User: The target is a four helix bundle protein from Clostridia: MPKNYLIIYSEQLATDIALLCQNIKAPSNSIFQIQKSSSSVYANIREANYGQSKADMLSKFEIALKECSETEGWLQLLFNTNAIDEDTYKKHRNLCGRIRRMLISSCKTLKKDLIFN

The starting minibinder is: EEEEEEEEEEIEEMFKEIEELFSKLHEFGKAGKRGSEEYLKYAIELLDLLTELMWSSDDMSDDQQKFLEKAWDFLDEVFDDFDDDEFEELLEK

Computed backbone of the complex, before any changes:
């Protein structure tokens, strides 16, 4: 059985953000946007895994990468507005950052493979 | 069956290499060499191996999974202070 840790961690991020949003008081736009961006990270990583080419996979990973950055931005806003405490902020940012760095590394490898094919 | 045995040996060899890198990085940290070019180069090598393991294996023991999580926790702290442009520059080396 394939154990794709990008899928595992991104599913965990989306799940953690959904649960967080159920338990905090914050502007409705912030809640909507962070759930949208974190869900998009997971959705795009899953789509990349079912893609028919390395070029398609790279395209999906680049979208997921942008959505990771957006998720980190919304986490920072929630922290700066006191909707979440520092420990909560760091927990979710760390997981998001891990996914982001995995995506950057994977994109570099995919770009290399596409150039040398 | 032979393919499965070869894959298991390759995975264990990757974990051994990861353990060596993690140990070396720990020694650099104790020596106060965090952030040096050599330290960061080893951190990137560890990242590449962990990412490669993500694609290469679907069977891991509980001990292996715990070790991987510790290695990722370590790398999260190493790279926390780098923005994406800085991180991409590290990867090009």
């Amino acid at each position: 059985m394939p154990k794709n840790y990008l899928i595992i961690y991104s599913e965990q991020l989306a799940t953690d953000i959904a649960l967080l949003c159920q338990n905090i008081k914050a502007p409705s736009n912030s809640i909507f946007q962070i759930q949208k961006s974190s869900s998009s990270v997971y959705a795009n990583i899953r789509e990349a895994n079912y893609g028919q080419s390395k070029a398609d996979m790279l395209s999906k990973f680049e979208i997921a990468l942008k959505e990771c950055s957006e998720t980190e931005g919304w986490l920072q806003l929630l922290f700066n507005t006191n909707a979440i405490d520092e420990d909560t902020y760091k927990k979710h940012r760390n997981l998001c950052g891990r996914i982001r760095r995995m995506l950057i590394s994977s994109c570099k490898t995919l770009k290399k493979d596409l150039i040398f094919n | 069956e032979e393919e499965e045995e070869e894959e298991e040996e390759e995975i264990e060899e990757m974990f051994k290499e990861i353990e060596e890198l993690f140990s070396k990085l720990h020694e650099f940290g104790k020596a106060g060499k965090r952030g040096s070019e050599e330290y960061l180069k080893y951190a990137i090598e560890l990242l590449d191996l962990l990412t490669e393991l993500m694609w290469s294996s679907d069977d891991m023991s509980d001990d292996q999974q715990k070790f991987l999580e510790k290695a990722w926790d370590f790398l999260d702290e190493v790279f926390d202070d780098f923005d994406d442009d800085e991180f991409e520059e590290l990867l090009e080396k």

How does it sit?

Expert: The binder's third helix lays Leu68 and Trp72 on a patch formed by target Tyr5, Tyr9 and Met102, while its aspartates pair with target Arg93, Arg98 and Arg101. Its fourth helix covers target Ile104, and a loop meets the target's N-terminal end. All structures and binding effects here are a prediction model's plausible estimates, not measurements.

User: Binder Met54 touches target Asn4, Tyr5, Leu6 and Met102; binder Trp72 touches target Tyr9, Arg98 and Met102. Is M54G+W72F enhancing, neutral or detrimental?

Expert: Enhancing, by prediction, so this becomes the parent for subsequent variants. Gly54 only grazes the target, while Phe72 keeps the tryptophan's partners and adds target Tyr5. The smaller ring may fit better, though neither substitution is isolated.

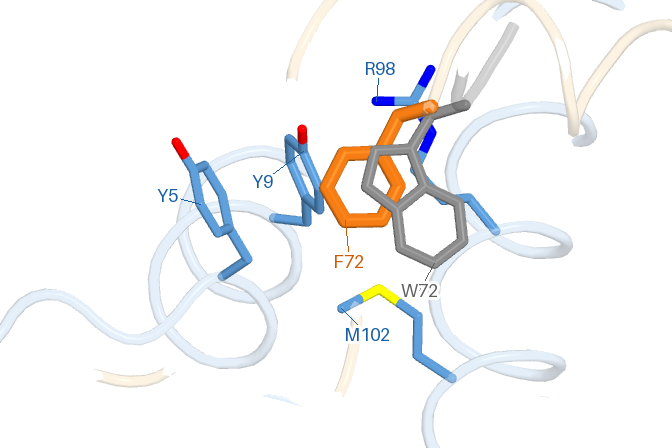
W72F, with the old side chain gray, the new one orange, and target Tyr5, Tyr9, Arg98 and Met102 blue. Each close-up shows one of several predicted models, with close polar atoms joined by dashes; the text goes by what most predictions agree on, which may be fewer bonds.

User: Binder Asp84 forms a salt bridge with target Arg100. Would D84P lose grip?

Expert: No, predicted grip stays about the same, and the parent stands. Proline loses the bridge, but new contacts elsewhere, including binder Asp48 with target Lys108, may compensate.

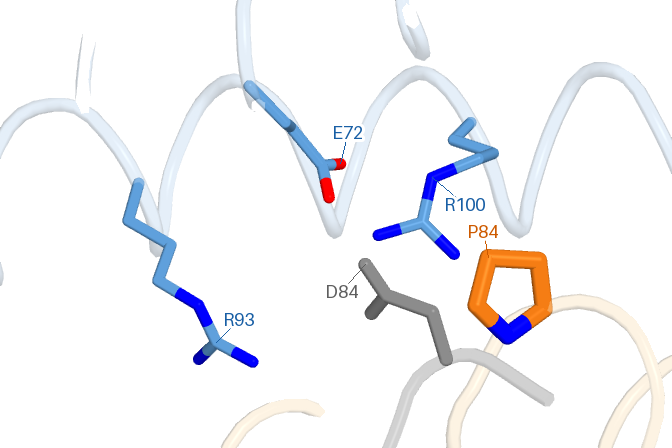
D84P beside target Glu72, Arg93 and Arg100.

User: Binder Leu68 rests on target Tyr5, and binder Glu88 on target Ile104. Your call on L68K+E88R: keep, cut or indifferent?

Expert: Cut; predicted binding worsens. Both contacts persist, but added positive charge probably suits this arginine-rich face poorly.

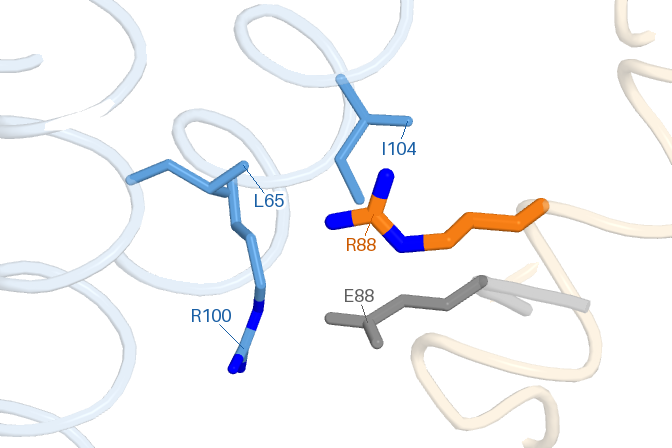
E88R beside target Leu65, Arg100 and Ile104.

User: Binder Leu47 touches target Arg101, and binder Asp76 pairs with target Arg98 and Arg101. How is binding affected by L47G+D76N?

Expert: Very negatively, in the model. Gly47 loses contact, and Asn76 hydrogen-bonds to target Arg101 and the Asn94 backbone. Losing both salt bridges is a likely cause, though glycine may also destabilize the second helix.

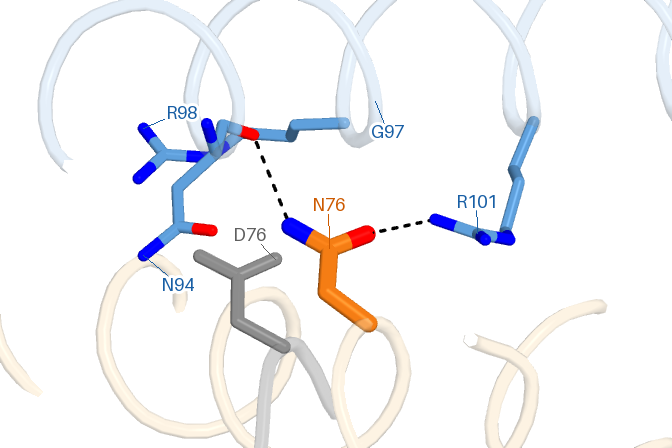
D76N beside target Asn94, Gly97, Arg98 and Arg101.

User: Binder Phe72 covers the target's tyrosines, while binder Asp76, Phe79 and Asp84 meet its arginines. Does F72T+D76G+F79M+D84P hold on as well as the parent?

Expert: No, it is predicted to hold far less well. The binder shifts, Thr72 reaches only target Tyr5, and Gly76 and Pro84 give up salt bridges, although Met79 lies against target Arg98 and Arg101. Lost aromatic packing and charge pairing probably both contribute.

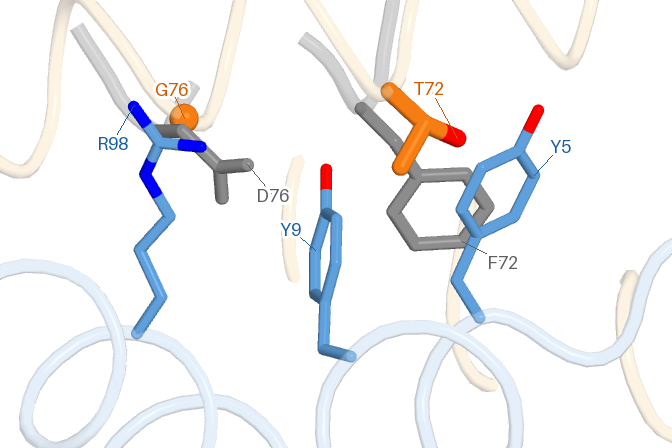
F72T+D76G near target Tyr5, Tyr9 and Arg98, with the old binder overlaid on the new pose.

User: Binder Asp76 bridges target Arg98 and Arg101, and binder Glu88 touches target Ile104. How would you classify D76S+E88Q?

Expert: Strongly detrimental to predicted affinity. Ser76 offers just a hydrogen bond to target Arg101, and Gln88 only brushes target Ile104. This again suggests that position 76 needs its charge, though the substitutions come together.

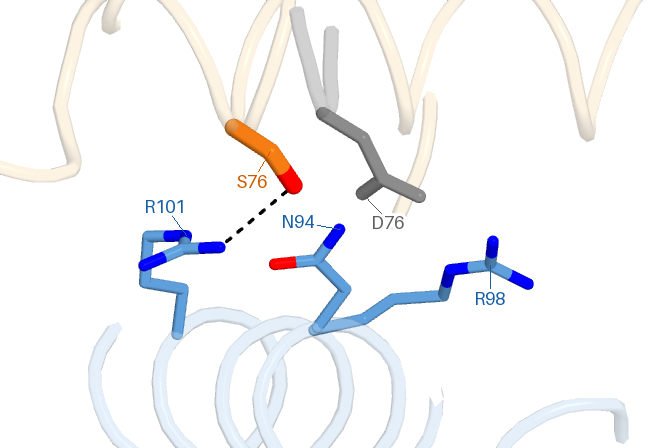
D76S beside target Asn94, Arg98 and Arg101.

User: The parent's loop residue Asp58 has no lasting target contact. Would D58E loosen its grip?

Expert: No, its predicted grip tightens, making this the parent. Glu58 makes no lasting contact either, so the contacts don't explain the gain.

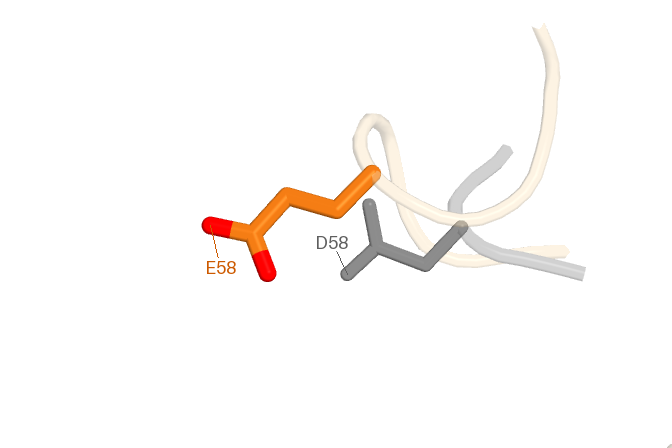
D58E, with no target residue near enough to show.

User: Binder Asp73 pairs with target Arg98. Is D73K a keep, a cut or indifferent?

Expert: Indifferent; computed binding is flat, and Asp73 stays. Lysine barely reaches that arginine, suggesting this bridge is dispensable.

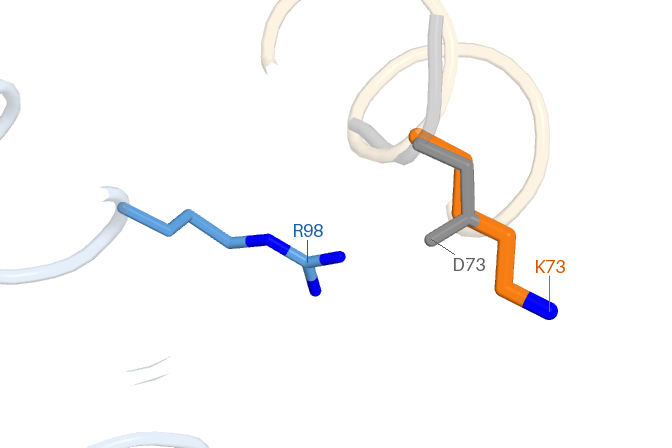
D73K beside target Arg98.

User: Binder Glu1 and Arg34 lack stable target contacts, binder Leu68 touches target Tyr5, and binder Asp84 meets target Arg100 and Ile104. How does E1S+R34E+L68V+D84E affect binding?

Expert: Positively, by prediction, and it becomes the parent. Val68 still touches target Tyr5. Glu84 keeps the packing but trades the Arg100 salt bridge for a hydrogen bond to target Ser69. Its longer reach may help, as might removing the binder's positive Arg34, but no substitution earns sole credit.

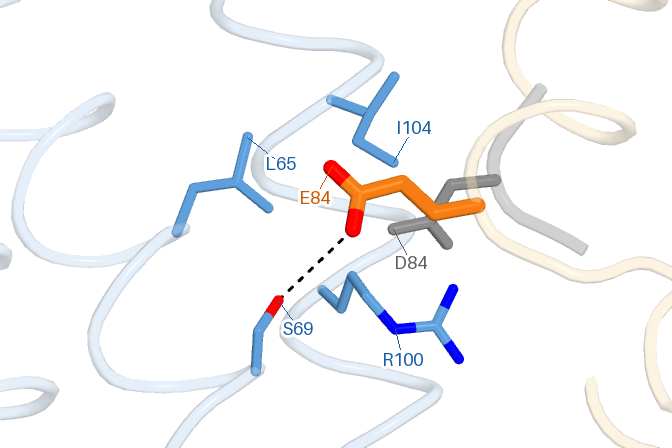
D84E beside target Leu65, Ser69, Arg100 and Ile104.

User: Binder Glu69 grazes target Tyr9, and binder Phe79 leans on target Arg101. Does E69K+F79Y hold on as well?

Expert: No, less well in the model. Tyr79 keeps the contact, Lys69 has no steady partner, and binder Trp55 loses target Lys3 and Asn4. The charge reversal or the loop's lost contacts could be responsible.

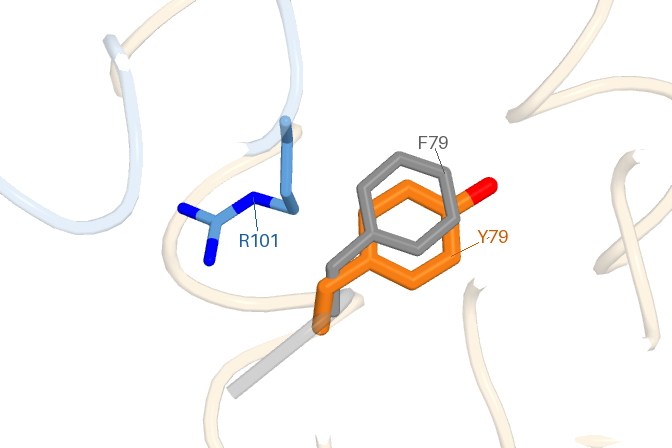
F79Y beside target Arg101.

User: Binder Met60 brushes target Tyr5, while binder Asp76 pairs with target Arg98 and Arg101. Is M60F+D76F enhancing, neutral or detrimental?

Expert: Severely detrimental, by prediction. The binder cannot be placed reliably, so its new contacts are unknown. Plausibly, a bulky, uncharged ring cannot replace the carboxylate between those arginines.

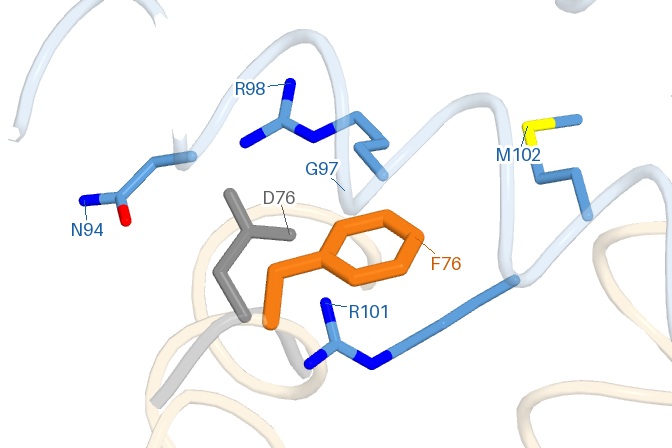
D76F with target Asn94, Gly97, Arg98, Arg101 and Met102.

User: Binder Leu53 and Trp55 cover the target's N-terminal end, binder Asp73 pairs with target Arg98, and binder Ser36 has no stable contact. Would S36I+L53A+W55G+D73A lose grip?

Expert: Yes, its grip is expected to loosen. Ile36 and Ala53 make no lasting contact, while Gly55 and Ala73 only skim the target. Since the Asp73 bridge seems dispensable, lost loop packing is the likelier cause, despite a new backbone hydrogen bond between binder Gly54 and target Tyr5.

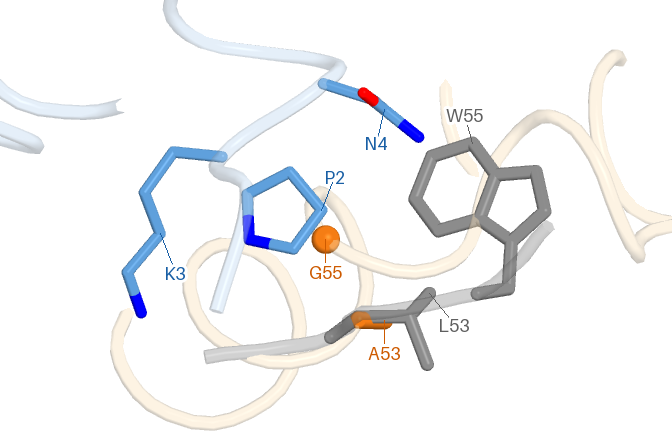
L53A+W55G near target Pro2, Lys3 and Asn4, with the old binder overlaid on the new pose.

User: Binder Leu47 touches target Arg101, and binder Glu92 grazes target Lys108. What's your call on L47I+E92M?

Expert: Cut; modelled binding worsens. Ile47 keeps its partner, Met92 has none, and binder Thr51 loses target Leu6 and Met102. Isoleucine's branching near the backbone may disturb the second helix's fit.

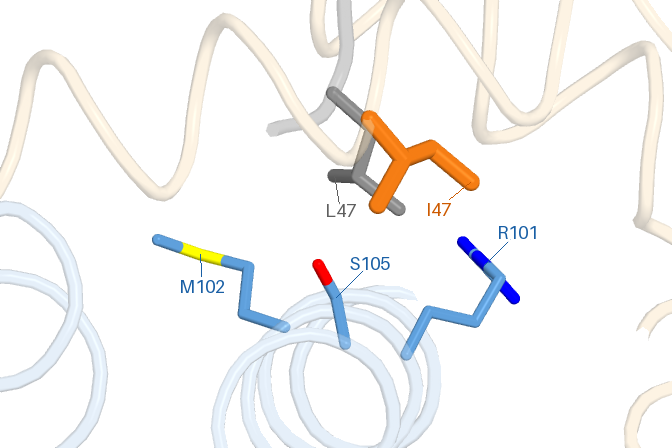
L47I beside target Arg101, Met102 and Ser105.

User: Binder Phe87 lies against target Arg101 and Ile104. How is binding affected by F87Y?

Expert: Hardly at all, by prediction, so the parent stays. Tyrosine keeps both contacts, suggesting that either ring serves.

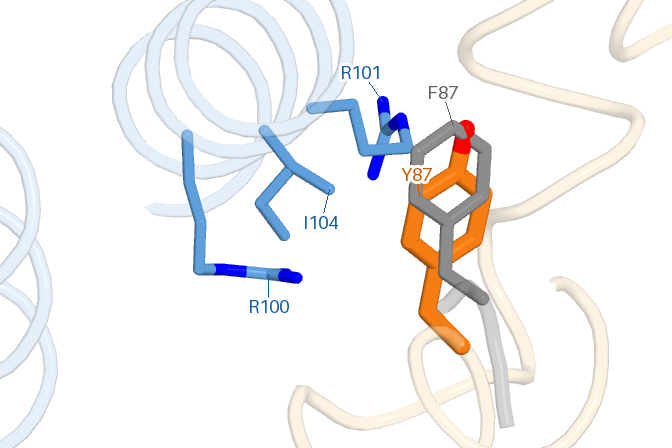
F87Y beside target Arg100, Arg101 and Ile104.

User: Binder Glu92 only brushes target Lys108. Does E92I hold on as well as before?

Expert: Yes, about as well in the model, leaving the parent unchanged. Ile92 makes no stable contact, so this position looks peripheral, which points toward L47I as the problem in L47I+E92M.

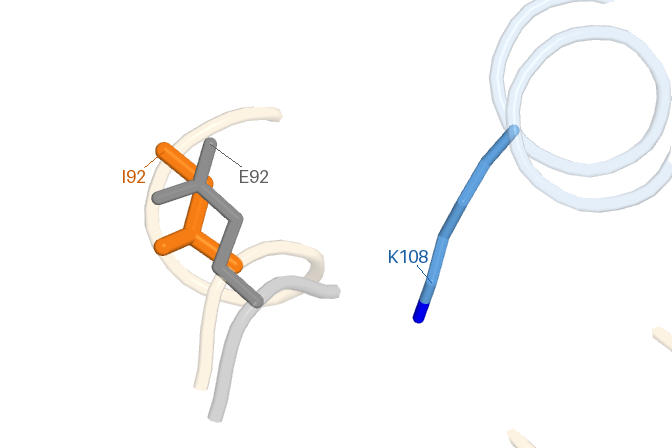
E92I beside target Lys108.

User: Binder Glu84 hydrogen-bonds to target Ser69 and rests on target Arg100 and Ile104. How would you classify E84F?

Expert: Detrimental to predicted affinity. Phe84 keeps the packing but loses the hydrogen bond, and binder Trp55 loses target Lys3. Since proline is tolerated here in an earlier parent, the ring's bulk may matter more than the lost charge.

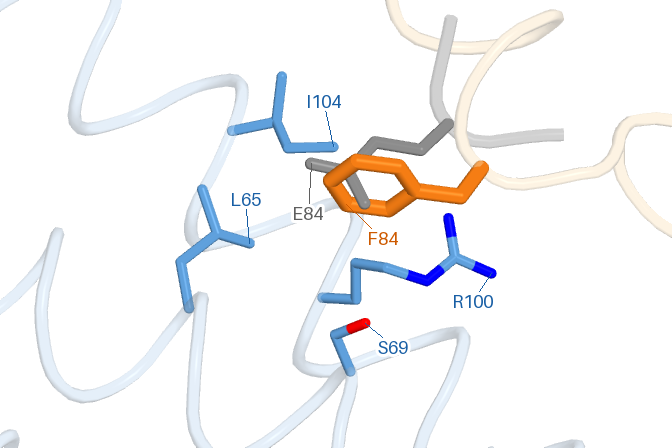
E84F beside target Leu65, Ser69, Arg100 and Ile104.

User: Which design comes out best?

Expert: The one carrying M54G+W72F, D58E and E1S+R34E+L68V+D84E. It is predicted to bind far better than the start, with a confidently modelled interface.

Its sequence is: SEEEEEEEEEIEEMFKEIEELFSKLHEFGKAGKEGSEEYLKYAIELLDLLTELGWSSEDMSDDQQKFVEKAFDFLDEVFDDFDEDEFEELLEK

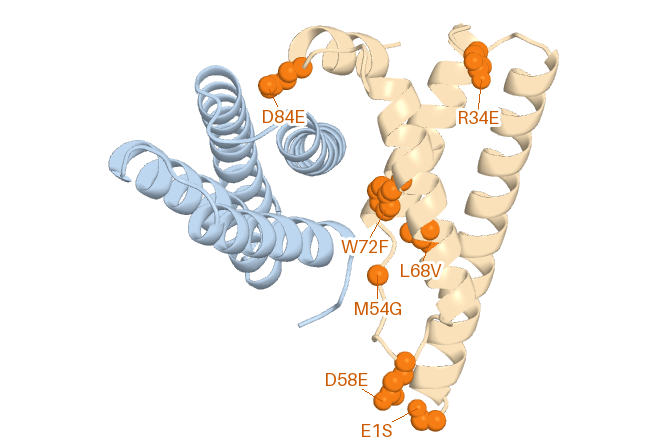
The final complex, with the target pale blue, the binder pale orange and substituted side chains as orange spheres.

User: What does this target want from a binder?

Expert: The predictions favor an acidic face against the target's arginines, above all binder Asp76 between target Arg98 and Arg101. Every variant replacing it fares far worse, though each carries other substitutions too.

They also favor binder Phe72 over target Tyr5, Tyr9 and Met102, an aliphatic residue at 68, and large hydrophobic side chains at 53 and 55 against the target's N-terminal end. Near target Ile104, binder position 84 suits glutamate, and 87 accepts phenylalanine or tyrosine. Binder Glu58 is favored for unclear reasons, while 73 and 92 tolerate change.

The predictions argue against a bulky ring at binder position 84 and, less directly, against replacing Leu47, stripping the loop's large side chains, or adding positive charge at 68, 69 and 88.